# A nanobody interface on dynactin subunit 5

The target is metazoan dynactin subunit 5.

Target sequence: MELREINYNKGDYVETASGNKVCRQTVLCGSQNIILQGKVIVQSEAIIRGDLANVRTGRYCIISKEAVIRPPYKKFSKGVAFFPLVMGDHVFVGEGSLVSAGVVGSYVYIGKNCVIGRRCILKDCCVIEDNTVLAPETVVPPFTRYGGSPGMNIGDLPECQADLMVDYTRSYYQHFQPTKII

Starting nanobody, numbered sequentially along the chain: EVQLLESGGGEVQPGGSLRLSCAASGFTLSSYGMSWYRQAPGKQREWVSTIDVLGSTDYAESVKGRFTISRDNAKNTLYLQMSSLRAEDTAVYYCARGKPDAIGSNYEEGFDVWGQGTLVTVKP

The predicted pose of the binder on its target:
């Protein structure tokens, strides 16, 4: 699928040494606990709650506008504990989605306005349809499509899903360019 | 060649002030998280302060309210303004560059380039 050019104002983004493009209008809480492995895009109004626990992404991940990356918690009889959120390579997180998974694999597509419940595990090459609500502790198998509220398996994905996600996220990054100002 | 060069250390009386500078060469300072560390004689190196890639700052509890980290991107230089200095602040102060994939870090393993250090001595 051909991605259109996505231009941004150069002053609105910080480019890190590993090629991450981070909008200045983001909320990166606890930045000492946030690792973006390179060529990651974090768009406007996104929130990453590294203050709750460690958050790590791989390369070529896209955190879309207003998405929230929030490490999961678990209630115990004596209190609440937060657990790290780990995301693999080539992950797309759609606009407005809340991700509280413990693990997001590589080559995962999360649509718009999803709610990924606490301590979900999204295995490699899965797709979460727009507006999906995954119950806490849901395990999404590799190469499956989940949709609905509550989110359920609605089909299998082809073996080429990883290649499609690599192409999609790399193209997204390559077409995510500052507006030329004359 | 990637280098960090600290300066501004010296002897100071208790309650005094110093400003440390860390000149960066071979890379763009604003693309990295940057930190100050210190090592007192006979002690392990300890974290002092960090400024992340977005400009957000953090401090060790022992220096909060007394030290201010800043940077001047045009001069490619990191600063540590120290005030209300105490004898316990006597140490060699190092600046450090965060690894390219870290947004910020206060752990020693999160840094890939270190300066040679500048000595700060606060007289008893």
């Amino acid at each position: 699928m051909e991605l259109r050019e996505i231009n941004y104002n150069k002053g609105d983004y910080v480019e890190t040494a590993s090629g991450n493009k981070v909008c200045r209008q983001t909320v990166l809480c606890g930045s000492q606990n946030i690792i973006l492995q390179g060529k990651v895009i974090v768009q406007s109004e996104a929130i990453i709650r590294g203050d709750l626990a460690n958050v790590r992404t791989g390369r070529y991940c896209i955190i879309s506008k207003e998405a929230v990356i929030r490490p999961p918690y678990k209630k115990f009889s004596k209190g609440v504990a937060f657990f790290p959120l780990v995301m693999g390579d080539h992950v797309f997180v759609g606009e407005g989605s809340l991700v509280s998974a413990g693990v997001v694999g590589s080559y995962v597509y999360i649509g718009k306005n999803c709610v990924i419940g606490r301590r979900c595990i999204l295995k490699d090459c899965c797709v979460i349809e727009d507006n999906t609500v995954l119950a806490p502790e849901t395990v999404v198998p590799p190469f499956t499509r989940y949709g609905g509220s509550p989110g359920m398996n609605i089909g299998d994905l082809p073996e080429c899903q990883a290649d499609l996600m690599v192409d999609y996220t790399r193209s997204y990054y390559q077409h995510f360019q500052p507006t030329k100002i004359i | 060649e990637v280098q960090l060069l600290e300066s501004g250390g010296g002897e100071v009386q208790p309650g005094g002030s110093l400003r440390l500078s860390c000149a960066a060469s071979g890379f763009t300072l604003s693309s990295y998280g940057m930190s100050w560390y210190r090592q007192a004689p006979g002690k392990q190196r300890e974290w002092v302060s960090t400024i992340d890639v977005l400009g957000s700052t953090d401090y060790a509890e022992s220096v909060k309210g007394r030290f201010t980290i800043s940077r001047d991107n045009a001069k490619n230089t990191l600063y540590l303004q120290m005030s209300s200095l105490r004898a316990e602040d006597t140490a060699v102060y190092y600046c450090a560059r965060g690894k390219p994939d870290a947004i910020g870090s206060n752990y020693e393993e999160g840094f890939d380039v270190w300066g040679q250090g500048t000595l700060v001595t606060v007289k008893p």

All structures here are computed rather than measured, as is every judgment of whether a mutation strengthens, weakens or preserves binding.

## CDR3 and its neighbouring loops

S31H+D52T+G104I+S105Q, made in the starting nanobody, reduces predicted binding. Originally, binder Ser31 in CDR1 lies against target Thr16 and Ala17, while binder Asp52 in CDR2 and the backbone of Gly104 in CDR3 both hydrogen-bond to the target's own Ser31. Binder Ser105 only grazes target Gln32. The mutant cannot be placed reliably, and no single mutation can be blamed.

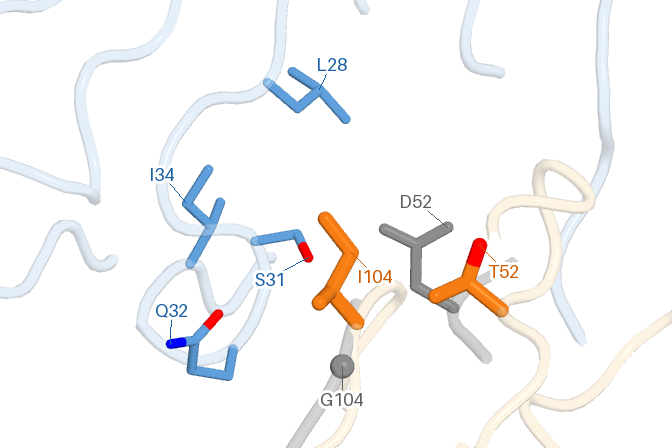
G104I and D52T near target Leu28, Ser31, Gln32 and Ile34, with old side chains gray, new ones orange and target residues blue. The close-ups each come from a single predicted structure, whose polar contacts are dashed; only those that persist from model to model count as bonds in the text.

S31I+V53S+D58Y+G104Y is predicted to destabilize the complex. Besides altering binder positions 31 and 104, it puts a polar serine where Val53 rested on target Thr16, and a bulky ring where Asp58 brushed target Gln32. No dependable pose emerges, and the starting sequence remains the working design.

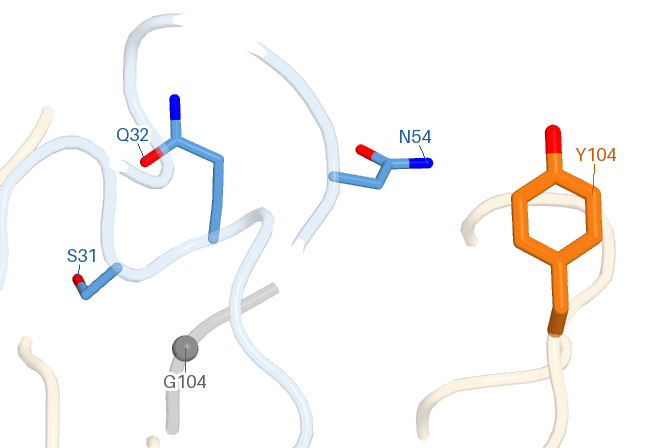
G104Y laid onto the earlier design's pose, beside target Ser31, Gln32 and Asn54.

With G104N alone, predicted affinity decreases. The glycine makes a backbone-to-backbone hydrogen bond with Ser31 in a target loop, whereas the asparagine mutant has no well-defined placement. Glycine adopts backbone angles that are costly for most residues, so CDR3 may need that freedom here.

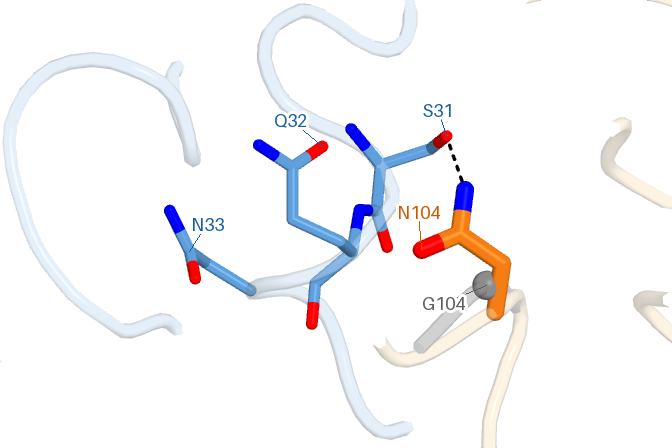
G104N with target Ser31, Gln32 and Asn33.

Y107R greatly improves predicted binding and enters the working design. Neither tyrosine nor arginine at this CDR3 position holds a lasting contact with the target, so the contacts do not explain the gain. An indirect effect on loop shape or overall charge is possible.

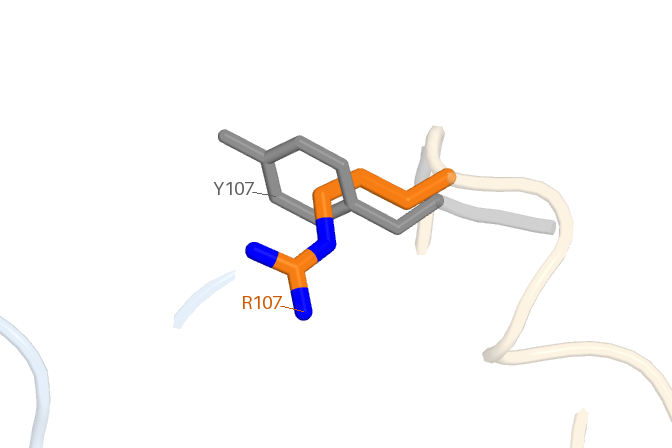
Y107R, with no target residue close enough to be drawn.

When G104N is made alongside Arg107, predicted affinity decreases sharply. The working design still has the backbone bond from Gly104 to target Ser31, but the mutant again lacks a trustworthy pose. Arg107 evidently does not make this substitution tolerable, and glycine stays.

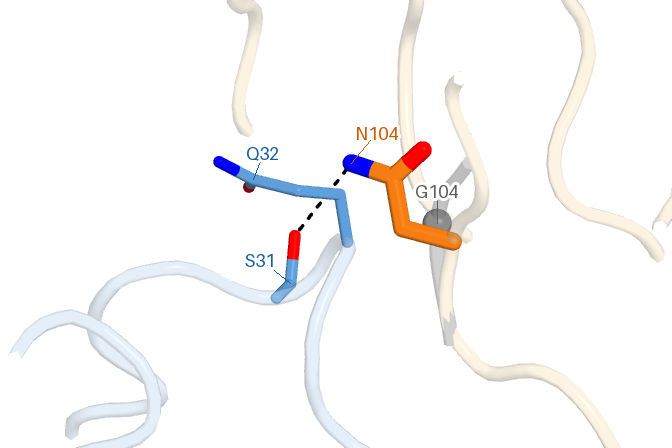
G104N beside target Ser31 and Gln32.

S31Q+P100E+D101S+G104F is predicted to destabilize the complex severely. All four original residues make hydrogen bonds involving backbone: binder Ser31 with target Ala17, Pro100 with target Ser18, Asp101 with target Leu36, and Gly104 with target Ser31. Such bonds depend on loop shape, which replacing both a rigid proline and a flexible glycine could disturb. The mutant's pose is too uncertain to confirm this.

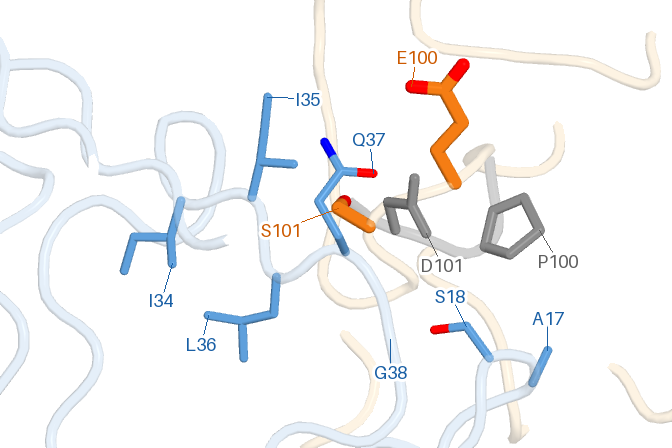
D101S and P100E near target Ala17, Ser18, Ile35, Leu36 and Gln37.

For D52S+P100Q+I103Y+G104E, predicted binding is greatly reduced. Binder Ile103 sits against target Ser31, Ile34 and Leu36, and pairs its backbone with that of Ile34 on a target strand. A broad, polar-tipped tyrosine may suit this largely aliphatic spot poorly. However, three other contact residues change with it, and the new contacts cannot be established.

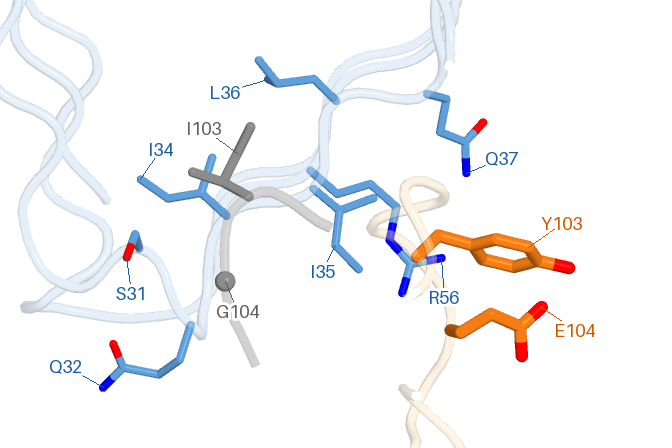
I103Y and G104E overlaid on the earlier design's pose, with target Ser31, Gln32, Ile34 and Leu36.

## The patch around target Leu28 and its polar rim

I103M is predicted to stabilize the complex, and it joins Arg107 in the working design. Methionine keeps the contacts with target Ser31, Ile34 and Leu36, including the backbone bond, and also reaches target Leu28. Its longer, unbranched side chain probably covers this nonpolar surface more fully. Elsewhere, binder Ser31 gains a hydrogen bond to the backbone of target Glu15, while binder Pro100 loses contact with target Ala17.

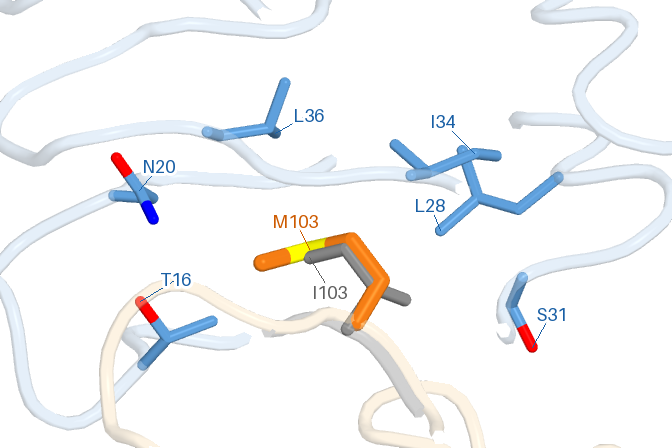
I103M among target Leu28, Ser31, Ile34 and Leu36.

G104N, now in the Met103 background, strongly reduces predicted binding. Here the asparagine can be placed: it retains the backbone bond to target Ser31, adds another hydrogen bond to that residue, and lies against both it and target Gln32. These extra contacts do not account for the loss. A conformational cost of replacing glycine would fit this result and the earlier ones, though it remains an inference.

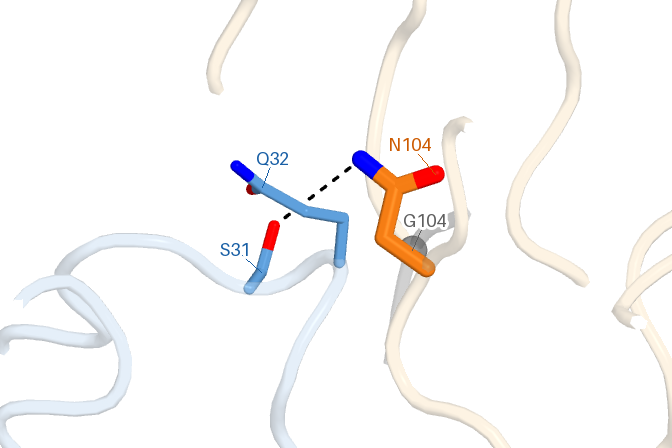
G104N next to target Ser31 and Gln32.

D58I leaves predicted binding essentially unchanged. In the working design, Asp58 of CDR2 has no persistent partner on the target, whereas isoleucine leans on target Gln32. A nonpolar contact with this polar loop residue seems to offer little, and Asp58 is kept.

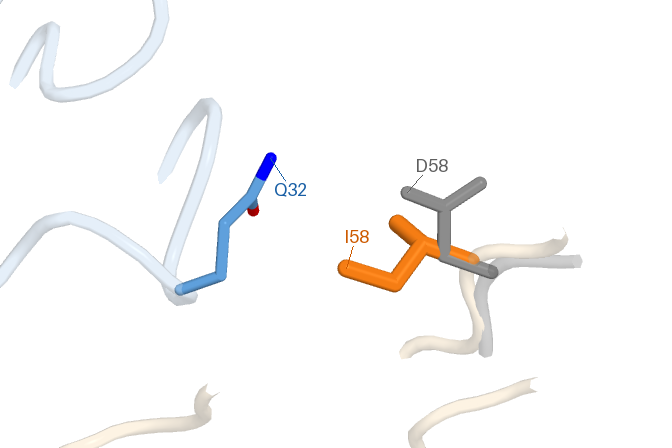
D58I with target Gln32.

With L54E, predicted affinity decreases steeply. Binder Leu54 in CDR2 nestles against Val14, Val22 and Leu28, all hydrophobic residues on target strands, and the glutamate mutant finds no convincing pose. The likely reason is that a carboxylate must shed water to sit there, and those side chains offer it no polar partner in return.

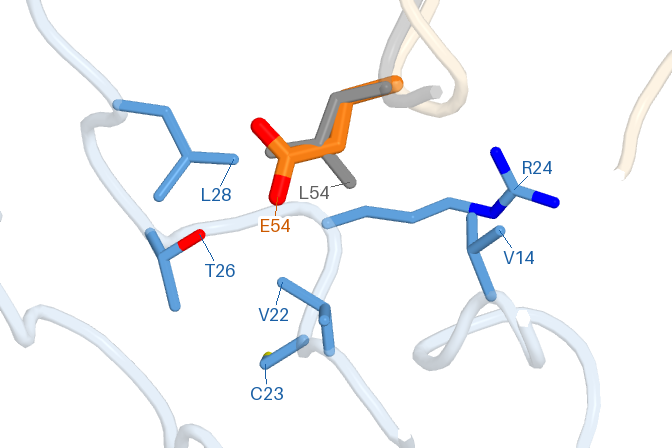
L54E laid onto the earlier design's pose, near target Val14, Val22, Arg24 and Leu28.

## Backbone contacts and the flanks of CDR3

G33T+D101G+M103I+G104L greatly reduces predicted binding. Binder Gly33 in CDR1 has no stable contact, but Asp101, Met103 and Gly104 bond to the backbone of target Leu36, Ile34 and Ser31, respectively. The mutant undoes the favorable methionine and shifts where glycine falls in this stretch, which may upset the pairing. Its placement is unresolved, as is each mutation's share of the loss.

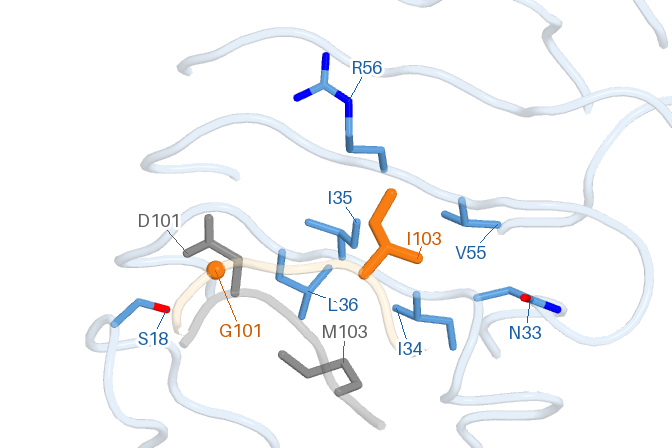
M103I and D101G overlaid on the earlier design's pose, with target Ile34, Ile35 and Leu36.

S31D+D52I+L54I+G104H is predicted to destabilize the complex heavily. Isoleucine at binder position 52 has no polar side chain to bond with target Ser31, and at position 54 it changes the shape presented to target Val14, Val22 and Leu28. Binder position 31 also acquires a charge near target Glu15, which might repel it, and Gly104 is lost. Without a reliable pose, any of these could be responsible.

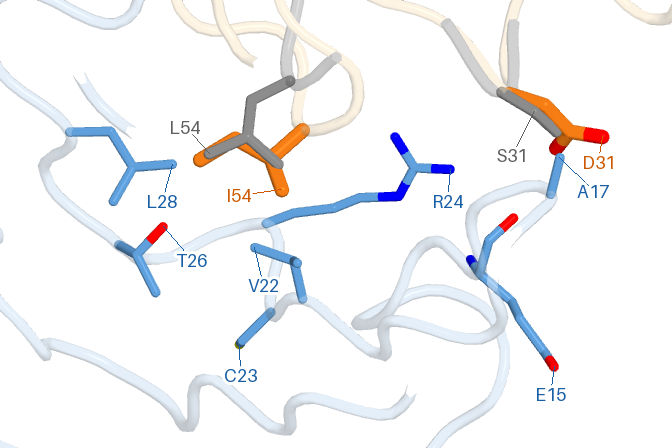
L54I and S31D near target Glu15, Ala17, Val22 and Leu28.

With K99R+S105Q+N106H+F111L, all in CDR3, predicted affinity increases, and the four mutations pass into the working design. Binder His106 rests on target Gln32 as the asparagine did, Gln105 skims it as the serine did, and positions 99 and 111 still make no sustained contact. The gains appear nearby: binder Pro100 settles against target Ala17 and Ser18, and binder Asp101 against target Ile35. This suggests a better-seated loop, though the credit belongs to the set as a whole.

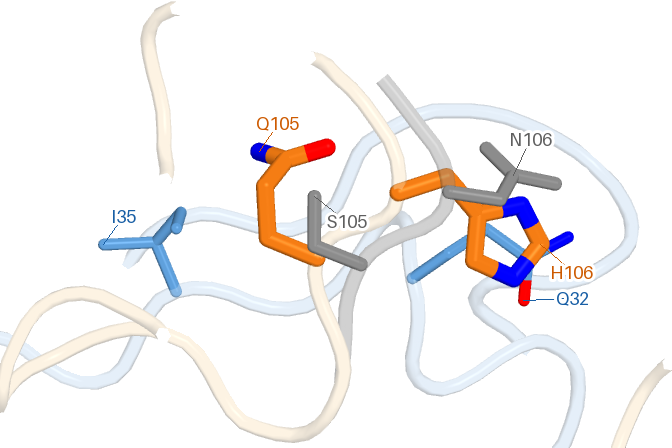
N106H and S105Q with target Gln32 and Ile35.

S31V+Y32K+D101T+A102V leaves predicted binding much reduced. Valine removes the hydroxyl with which binder Ser31 can bond to the backbone of target Glu15, and lysine replaces the Tyr32 ring that touches target Ala17. In CDR3, Asp101 lies against target Ile35 and Gln37, while Ala102 just reaches target Ile34 and Ile35. Adjacent β-branched residues might distort that stretch, but the mutant cannot be positioned with confidence, and it is set aside.

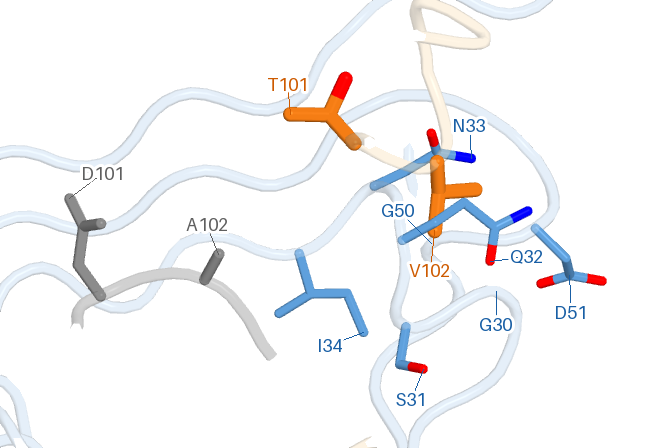
D101T and A102V laid onto the earlier design's pose, near target Ser31, Gln32, Asn33 and Ile34.

## The whole interface

The best design overall carries K99R+I103M+S105Q+N106H+Y107R+F111L. Its predicted binding is greatly improved over the start, and its interface is modelled with confidence.

Final sequence: EVQLLESGGGEVQPGGSLRLSCAASGFTLSSYGMSWYRQAPGKQREWVSTIDVLGSTDYAESVKGRFTISRDNAKNTLYLQMSSLRAEDTAVYYCARGRPDAMGQHREEGLDVWGQGTLVTVKP

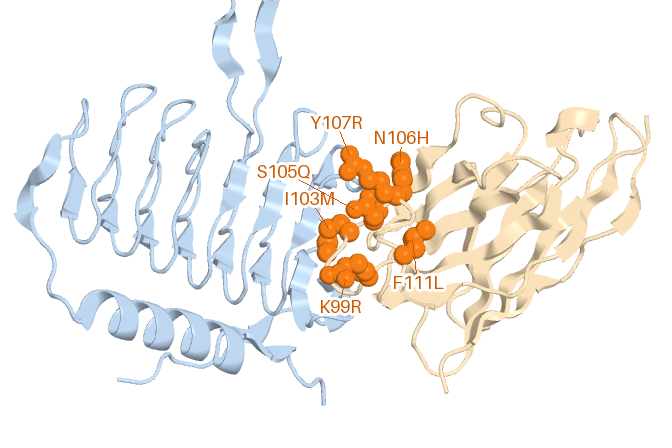
The whole final complex, with the target pale blue, the binder pale orange and side chains that differ from the start as orange spheres.

The predictions favor a binder that covers the target's hydrophobic strands with nonpolar side chains: leucine at position 54 against target Val14, Val22 and Leu28, and methionine rather than isoleucine at 103 against target Leu28, Ile34 and Leu36. They also favor a CDR3 that bonds to the target backbone through positions 101, 103 and 104, with glycine at 104.

Around this core, the best design keeps the small polar Ser31, aromatic Tyr32, nonpolar Val53 and rigid Pro100 against the target stretch from Glu15 to Ser18. It also keeps Asp52 on target Ser31 and Asp101 on target Ile35 and Gln37. These binder residues are mutated only in combinations, so their individual requirements are less certain. Arg107 and the set Arg99, Gln105, His106 and Leu111 are favored without making new contacts of their own.

The predictions argue most clearly against glutamate at position 54 and against replacing Gly104, although only asparagine is tested there alone. Added contacts along the rim at target Ser31 and Gln32 are not enough by themselves to raise predicted affinity.